How does a nanobody grip a surface that mixes oily side chains with charged and polar ones? It must cover the first kind without leaving the second buried and short of partners. That is the problem posed by this site, where helices, strands and loops meet on a DUF4174 domain-containing protein from Bacteroidota. Every structure and change in binding here is a prediction, and none has been measured.

The target, possibly one domain of the protein: MNYLKKILFALPLFGALLGSAQDLSKHKWENRLILLITDDENNSTFKSQIVEFRKDLTGLNERKLIIYQVMPGEYKTGLNGETKIKSSRLYKDYKKSDAGFEVVLLGLDGGVKLQQNELLSLEKLYATIDAMPMRRREIERK

The starting nanobody: DVQLQESGGGLVQAGGSLRLSCAASGSTSNINIMGWWRQAPGKEREFVARINNDRTTKLADSVKGRFTISIDSAENTLALQMNRLKPEDTAVYYCFAQGVLEYWGQGTQVTVSS

Modelled complex:
Amino acid sequence: MNYLKKILFALPLFGALLGSAQDLSKHKWENRLILLITDDENNSTFKSQIVEFRKDLTGLNERKLIIYQVMPGEYKTGLNGETKIKSSRLYKDYKKSDAGFEVVLLGLDGGVKLQQNELLSLEKLYATIDAMPMRRREIERK
Amino acid sequence: DVQLQESGGGLVQAGGSLRLSCAASGSTSNINIMGWWRQAPGKEREFVARINNDRTTKLADSVKGRFTISIDSAENTLALQMNRLKPEDTAVYYCFAQGVLEYWGQGTQVTVSS
Repeated sequence: MNYLKKILFALPLFGALLGSAQDLSKHKWENRLILLITDDENNSTFKSQIVEFRKDLTGLNERKLIIYQVMPGEYKTGLNGETKIKSSRLYKDYKKSDAGFEVVLLGLDGGVKLQQNELLSLEKLYATIDAMPMRRREIERK
Repeated sequence: DVQLQESGGGLVQAGGSLRLSCAASGSTSNINIMGWWRQAPGKEREFVARINNDRTTKLADSVKGRFTISIDSAENTLALQMNRLKPEDTAVYYCFAQGVLEYWGQGTQVTVSS
């Protein structure tokens, strides 16, 4: 009985990690990710965040960023929201506050590097990424 | 913006080969990844192959050893060489381009007859 309970607790953690990792696993060690998490596509901070990132597509692409727009029952890929996938998994795994909007930065290793519910400026985003050791190595090698 | 146009689809016998092309036009400087997805009737769209700007490639397990992906950067043209085709390769093949923005072509039909 006690051994079964320990095994069952471990299995849900592995399942949850594999679920989110499988949706995003193709990006590990190739791209950094931004999750724009919104409860409503008409949220004003979410819309402003899209506008902020469109100011410098080149700078975002140089940092290997891929954008996901995440809603409770679906997510869209790209800053232009081109492809829609029905899933609640990313929202459940990454939404931490009850605010209507959150932005999450995932590093190359898939770990959360920044998470906030106010607009993320390009300046703060670049300062955060450019301080990472792997980013400094990218600049030196390229 | 970016426009993607696929070509090279068609009907081919099992064991045969096809070469798909995807011409990219427009503001292509912000594309980091190009690739191919496919959708068979009644199935969800599935990954086939992608190539990064650094020429690193990834192929789906189902096509490894048979398909090759490449870019002709002089013409902004993505290619998918498909060898030893099987009836289960029958699908609409979509070109995609990805960076911060994501773009898709209209698709090209590949039909492999037994």

Numbering is sequential along each chain, without an antibody scheme. At the outset, the binder's CDR1 loop meets target Asn61, CDR2 meets Lys26 and Glu30, and CDR3 lies against Leu57, Leu60, Ile67 and Leu79. Each round mutates the working design, the best binder so far.

## Round 1: Asn32 and Thr56

We begin with serine in place of Asn32, which hydrogen-bonds to target Asn61, and asparagine in place of Thr56, which grazes target Glu30. The pair is predicted to be tolerated, with no real gain, so the working design stands. Ser32 loses the hydrogen bond, which seems dispensable at this stage.

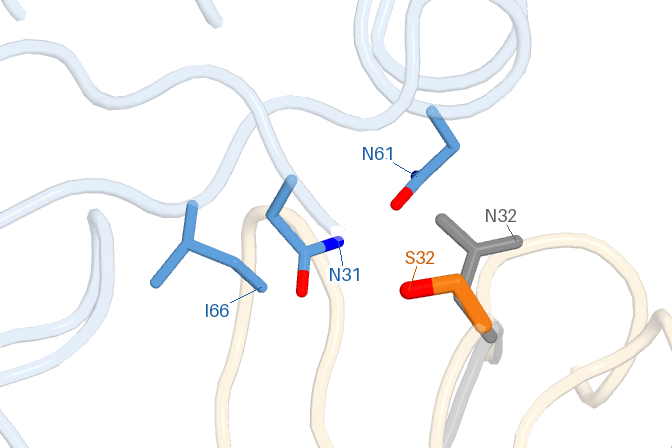
Serine in place of Asn32 near target Asn31, Asn61 and Ile66, with the old side chain gray, the new orange and the target blue. The close-ups each come from a single predicted structure, whose polar contacts are dashed; the text counts only contacts that most of the models share.

## Round 2: Asn30 and Leu101

Next come glutamine in place of Asn30, which hydrogen-bonds to target Thr58 and Asn61, and tryptophan in place of Leu101, which rests on target Leu57, Leu79 and Asn80. This design comes out behind in the prediction. Gln30 additionally reaches target Leu57, and Trp101 reaches Arg54, so the contacts offer no obvious explanation.

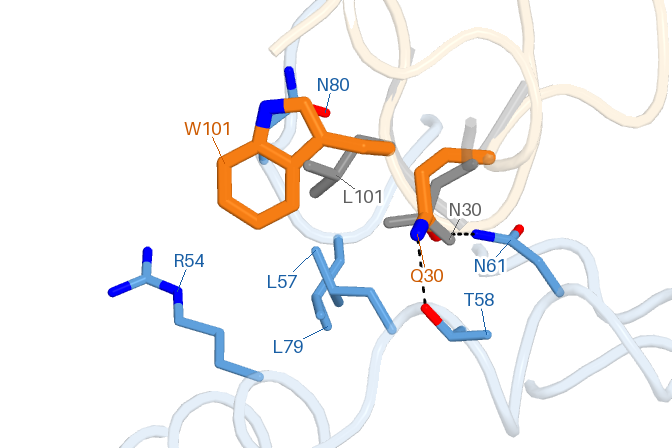
Glutamine at 30 and tryptophan at 101, with target Arg54, Leu57, Thr58, Asn61 and Leu79.

## Round 3: Asn30 and Ile31

Now take glycine in place of Asn30, bonded to target Thr58 and Asn61, and tyrosine in place of Ile31, which has no steady partner. Together they are predicted to improve binding, and both enter the working design. Gly30 keeps only the backbone bond to Asn61, Tyr31 brushes that residue, and binder Ser29 gains a backbone bond to it. CDR1 may settle better, though we cannot credit either mutation alone.

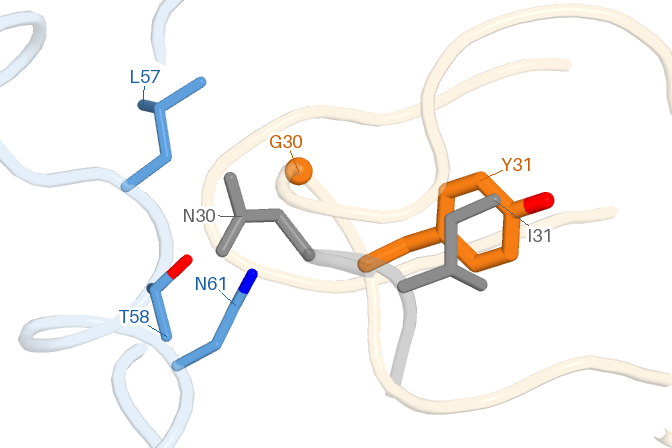
Glycine at 30 and tyrosine at 31, with target Leu57, Thr58 and Asn61.

## Round 4: Val100 and Leu101

In CDR3, we put phenylalanine in place of Val100, nestled among target Leu60, Asn61, Ile67 and Leu79, and serine in place of Leu101, now against target Leu79 and Asn80. The pair is predicted to be severely damaging. No reliable binding arrangement emerges; perhaps the ring overfills valine's hollow, or serine removes needed nonpolar cover.

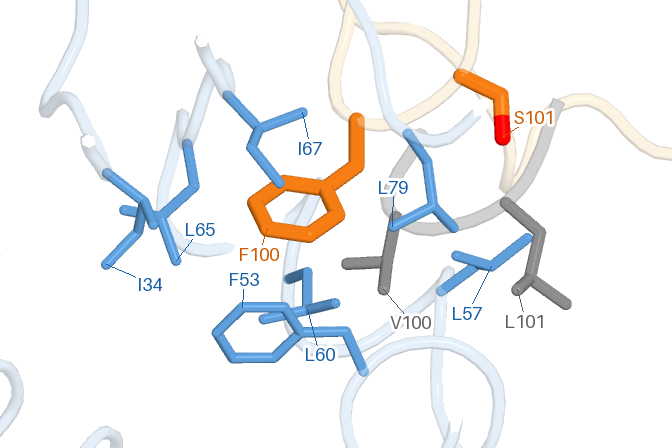
Phenylalanine at 100 and serine at 101, with target Leu57, Leu60, Ile67 and Leu79.

## Round 5: Tyr31 and Val100

Consider arginine in place of Tyr31, which skims target Asn61, and isoleucine in place of Val100 in its hollow. The result is predicted to impair binding. Arg31 remains peripheral, while Ile100 adds contact with target Leu57 and Leu65. The extra carbon might crowd the hollow, but losing tyrosine could equally be responsible.

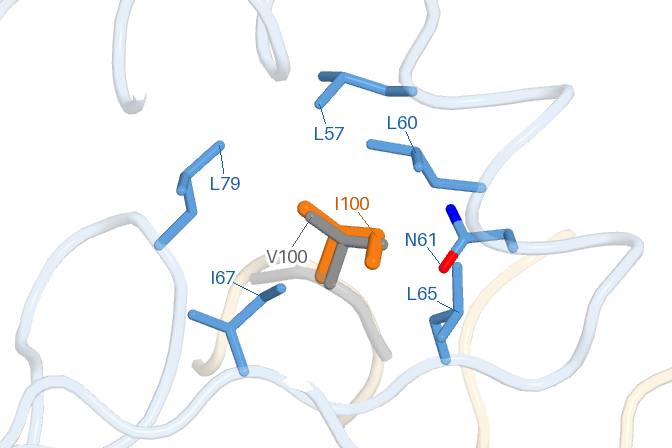
Isoleucine in place of Val100, among target Leu57, Leu60, Leu65, Ile67 and Leu79.

## Round 6: Val100 and Leu101

Here isoleucine in place of Val100 accompanies serine in place of Leu101, changing both residues that lean on target Leu79. The design comes out far behind in the prediction. Ile100 lets go of target Asn61, and Ser101 hardly reaches the surface. Since Ile100 fares less badly alongside leucine in round 5, serine probably adds a cost by removing nonpolar bulk.

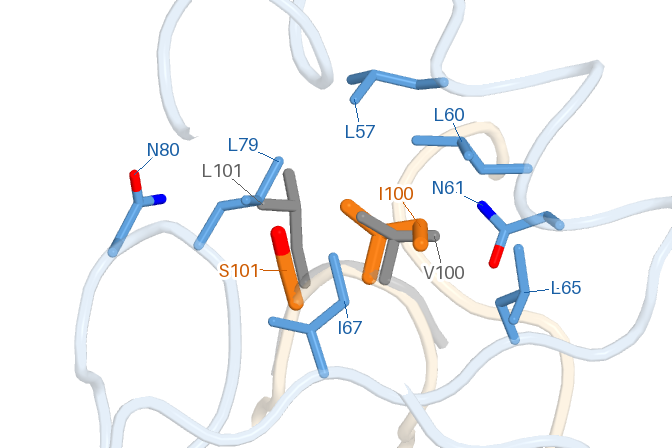
Isoleucine at 100 and serine at 101, with target Leu60, Asn61, Leu79 and Asn80.

## Round 7: Tyr31 and Gly99

We try leucine in place of Tyr31, beside target Asn61, and arginine in place of Gly99, which lies lightly against target Asn61 and the Leu65 to Ile67 strand. Binding is predicted to be greatly impaired. The complex cannot be modelled with confidence, possibly because a long, charged side chain has no room where glycine sat.

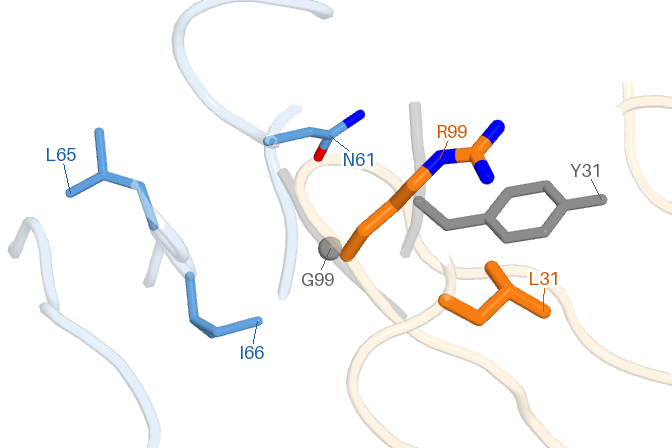
Leucine at 31 and arginine at 99, with target Asn61, Leu65 and Ile66.

## Round 8: Ser29 and Asn32

This round brings glycine in place of Ser29 and leucine in place of Asn32, both hydrogen-bonded to target Asn61. The combination is predicted to be damaging. Gly29 keeps its backbone bond, but Leu32 moves to target Lys64 and the binder shifts. As serine was tolerated at 32, that position may prefer something small or polar.

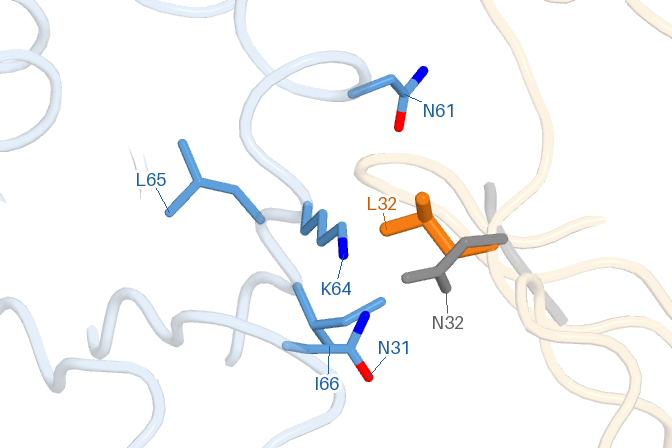
Leucine in place of Asn32 near target Asn61 and Lys64, with the old binder laid onto the new pose.

## Round 9: Ser29 and Glu102

We put leucine in place of Ser29, whose backbone bonds to target Asn61, and glutamine in place of Glu102, which touches target Thr77, Asn80 and Glu82. These are predicted to be tolerated, but without a clear gain neither is kept. The binder shifts, Leu29 reaches target Leu57, and Gln102 preserves glutamate's contacts, suggesting that the charge is unnecessary.

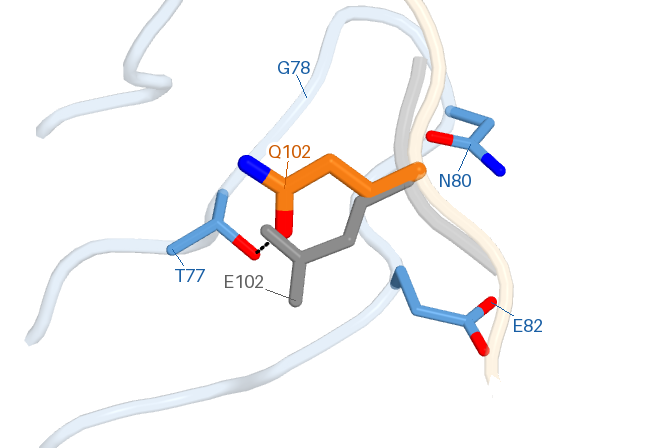
Glutamine in place of Glu102 near target Thr77, Asn80 and Glu82, with the old binder laid onto the new pose.

## Round 10: Gly99 and Tyr103

Take asparagine in place of Gly99, alongside the target's Ile66 strand, and phenylalanine in place of Tyr103, which grazes target Asn80 and Glu82. In the prediction, this pair comes out behind. Asn99 presses on target Asn61, Phe103 has no steady contact, and the binder moves. A side chain at 99 may be pushing it aside.

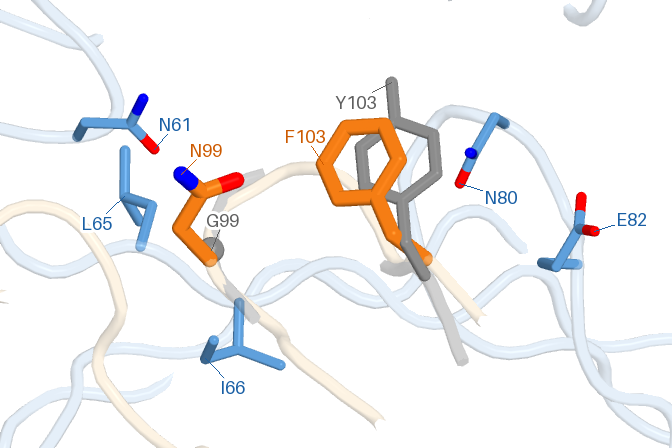
Asparagine at 99 and phenylalanine at 103, with target Asn61, Ile66, Asn80 and Glu82.

## Round 11: Ile33 and Val100

Now we have proline in place of Ile33, just touching target Asn31, and serine in place of Val100 in the hollow. The mutations are predicted to impair binding. Ser100 adds hydrogen bonds but loses side-chain packing against target Ile67 and Leu79. That is probably a poor trade in oily surroundings, although proline may also strain CDR1.

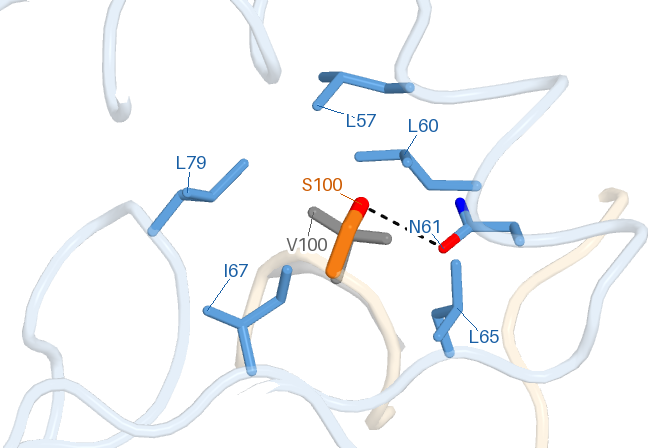
Serine in place of Val100, among target Leu60, Asn61, Leu65, Ile67 and Leu79.

## Round 12: Arg55 and Glu102

We introduce glycine in place of Arg55, which has no steady target contact, and glycine in place of Glu102, against target Thr77, Asn80 and Glu82. The pair is predicted to be advantageous, and both join the working design. Gly102 retains only the backbone bond to Asn80, while binder Ile33 and Phe47 gain packing on target Ile66 and Lys26, respectively. Removing an acid beside Glu82 could ease repulsion, yet neutral glutamine brought no clear gain, so size, flexibility or Gly55 may matter more.

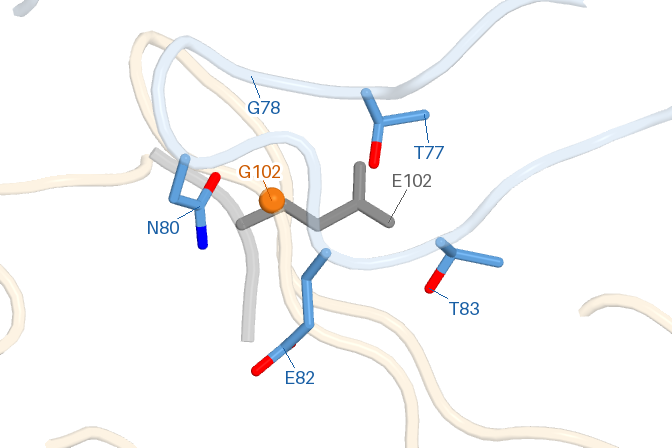
Glycine in place of Glu102, with target Thr77, Asn80, Glu82 and Thr83.

## Round 13: Tyr31 and Leu101

Next is leucine in place of Tyr31, whose backbone now bonds to target Asn61, with valine in place of Leu101, now resting on target Asn80. This is predicted to be highly damaging. Val101 touches target Leu57 and Leu79 instead, the binder shifts, and both Leu31 and binder Asn32 lose their hold on Asn61. Either mutation could be unseating the loops.

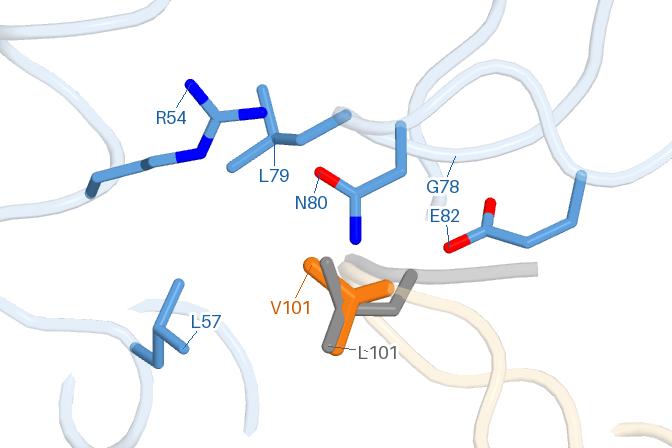
Valine in place of Leu101, with target Leu57, Leu79 and Asn80.

## Round 14: Leu101 and Gly102

Two neighbours that contact target Asn80 change together: methionine in place of Leu101 and aspartate in place of Gly102. The variant comes out behind in the prediction. Met101 adds target Leu79, and Asp102 reaches Thr77 and Glu82. Returning an acid to Glu82's side plausibly costs something, though methionine's share is unknown.

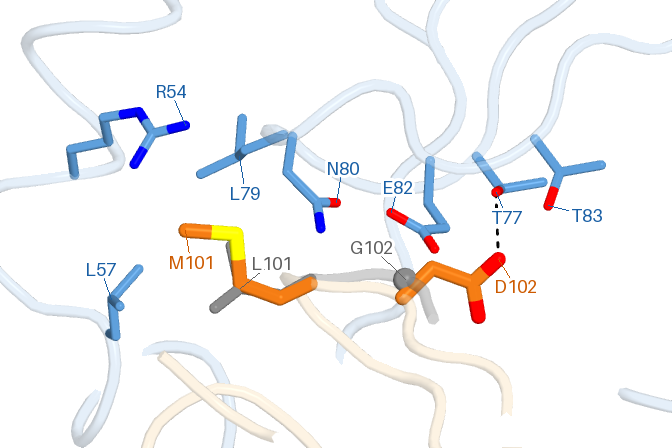
Methionine at 101 and aspartate at 102, with target Thr77, Leu79, Asn80 and Glu82.

## Round 15: Arg50 and Gly99

We put tyrosine in place of Arg50, which contacts target Lys26, His27, Glu30 and Asn31, and asparagine in place of Gly99, now bonded backbone to backbone with target Ile67. The pair is predicted to impair binding sharply. Tyr50 holds only Lys26, and Asn99 trades the Ile67 bond for contact with Asn61. Disrupting two polar anchors together probably explains the drop.

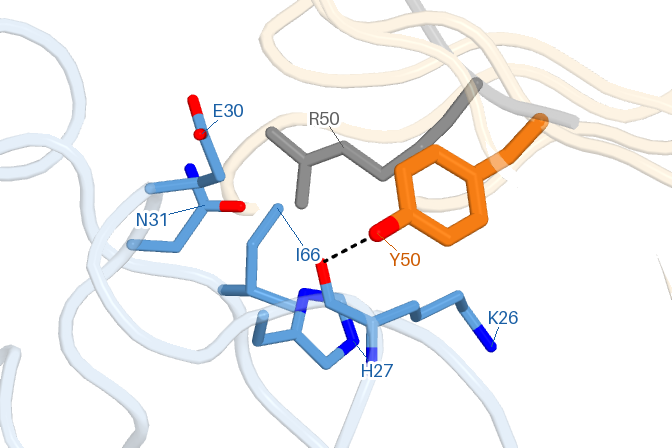
Tyrosine in place of Arg50, with target Lys26, His27, Glu30 and Asn31.

## Round 16: Gly99 and Gly102

Consider serine in place of Gly99 and arginine in place of Gly102, whose backbones bond to target Ile67 and Asn80, respectively. The prediction puts this design far behind. No trustworthy pose results, perhaps because side chains obstruct the close approach of the backbones.

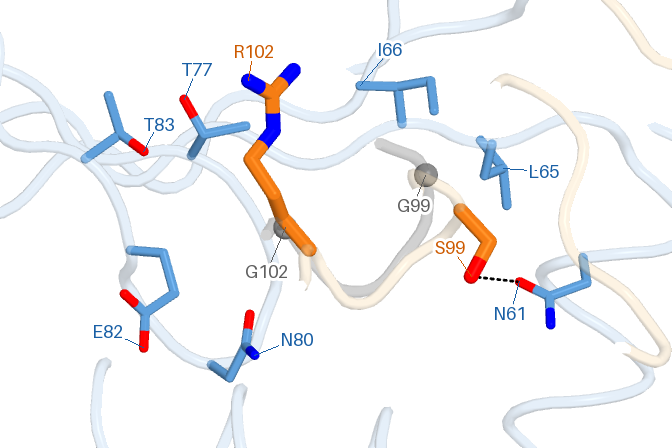
Serine at 99 and arginine at 102, with target Asn61, Ile66, Asn80 and Glu82.

## The whole interface

The best design, from round 12, carries Gly30, Tyr31, Gly55 and Gly102. It comes out far ahead of the start in the prediction, with a confidently modelled interface.

Its sequence: DVQLQESGGGLVQAGGSLRLSCAASGSTSGYNIMGWWRQAPGKEREFVARINNDGTTKLADSVKGRFTISIDSAENTLALQMNRLKPEDTAVYYCFAQGVLGYWGQGTQVTVSS

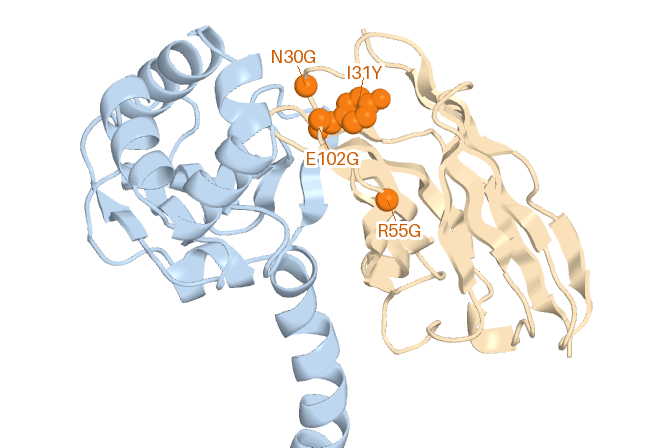
The final complex, with the target pale blue, the binder pale orange and side chains that differ from the start as orange spheres.

So what does this target want? Because mutations came in pairs, each preference is an inference. The predictions favor a compact, nonpolar valine at binder position 100, against target Leu57, Leu60 and Ile67, with leucine next door at 101. They favor glycine at 99 and 102, where the backbone bonds to target Ile67 and Asn80.

Around that core, they favor Gly30 and Tyr31 in CDR1, with a small polar residue at 32 facing target Asn61. In CDR2, they favor keeping Arg50, whose multiple hydrogen-bond donors suit the target's polar patch from Lys26 to Asn31.

The predictions argue against any side chain at 99, a larger or polar one at 100, replacing Leu101, and charge at 102. Above all, they warn against adding bulk merely to touch more of the target.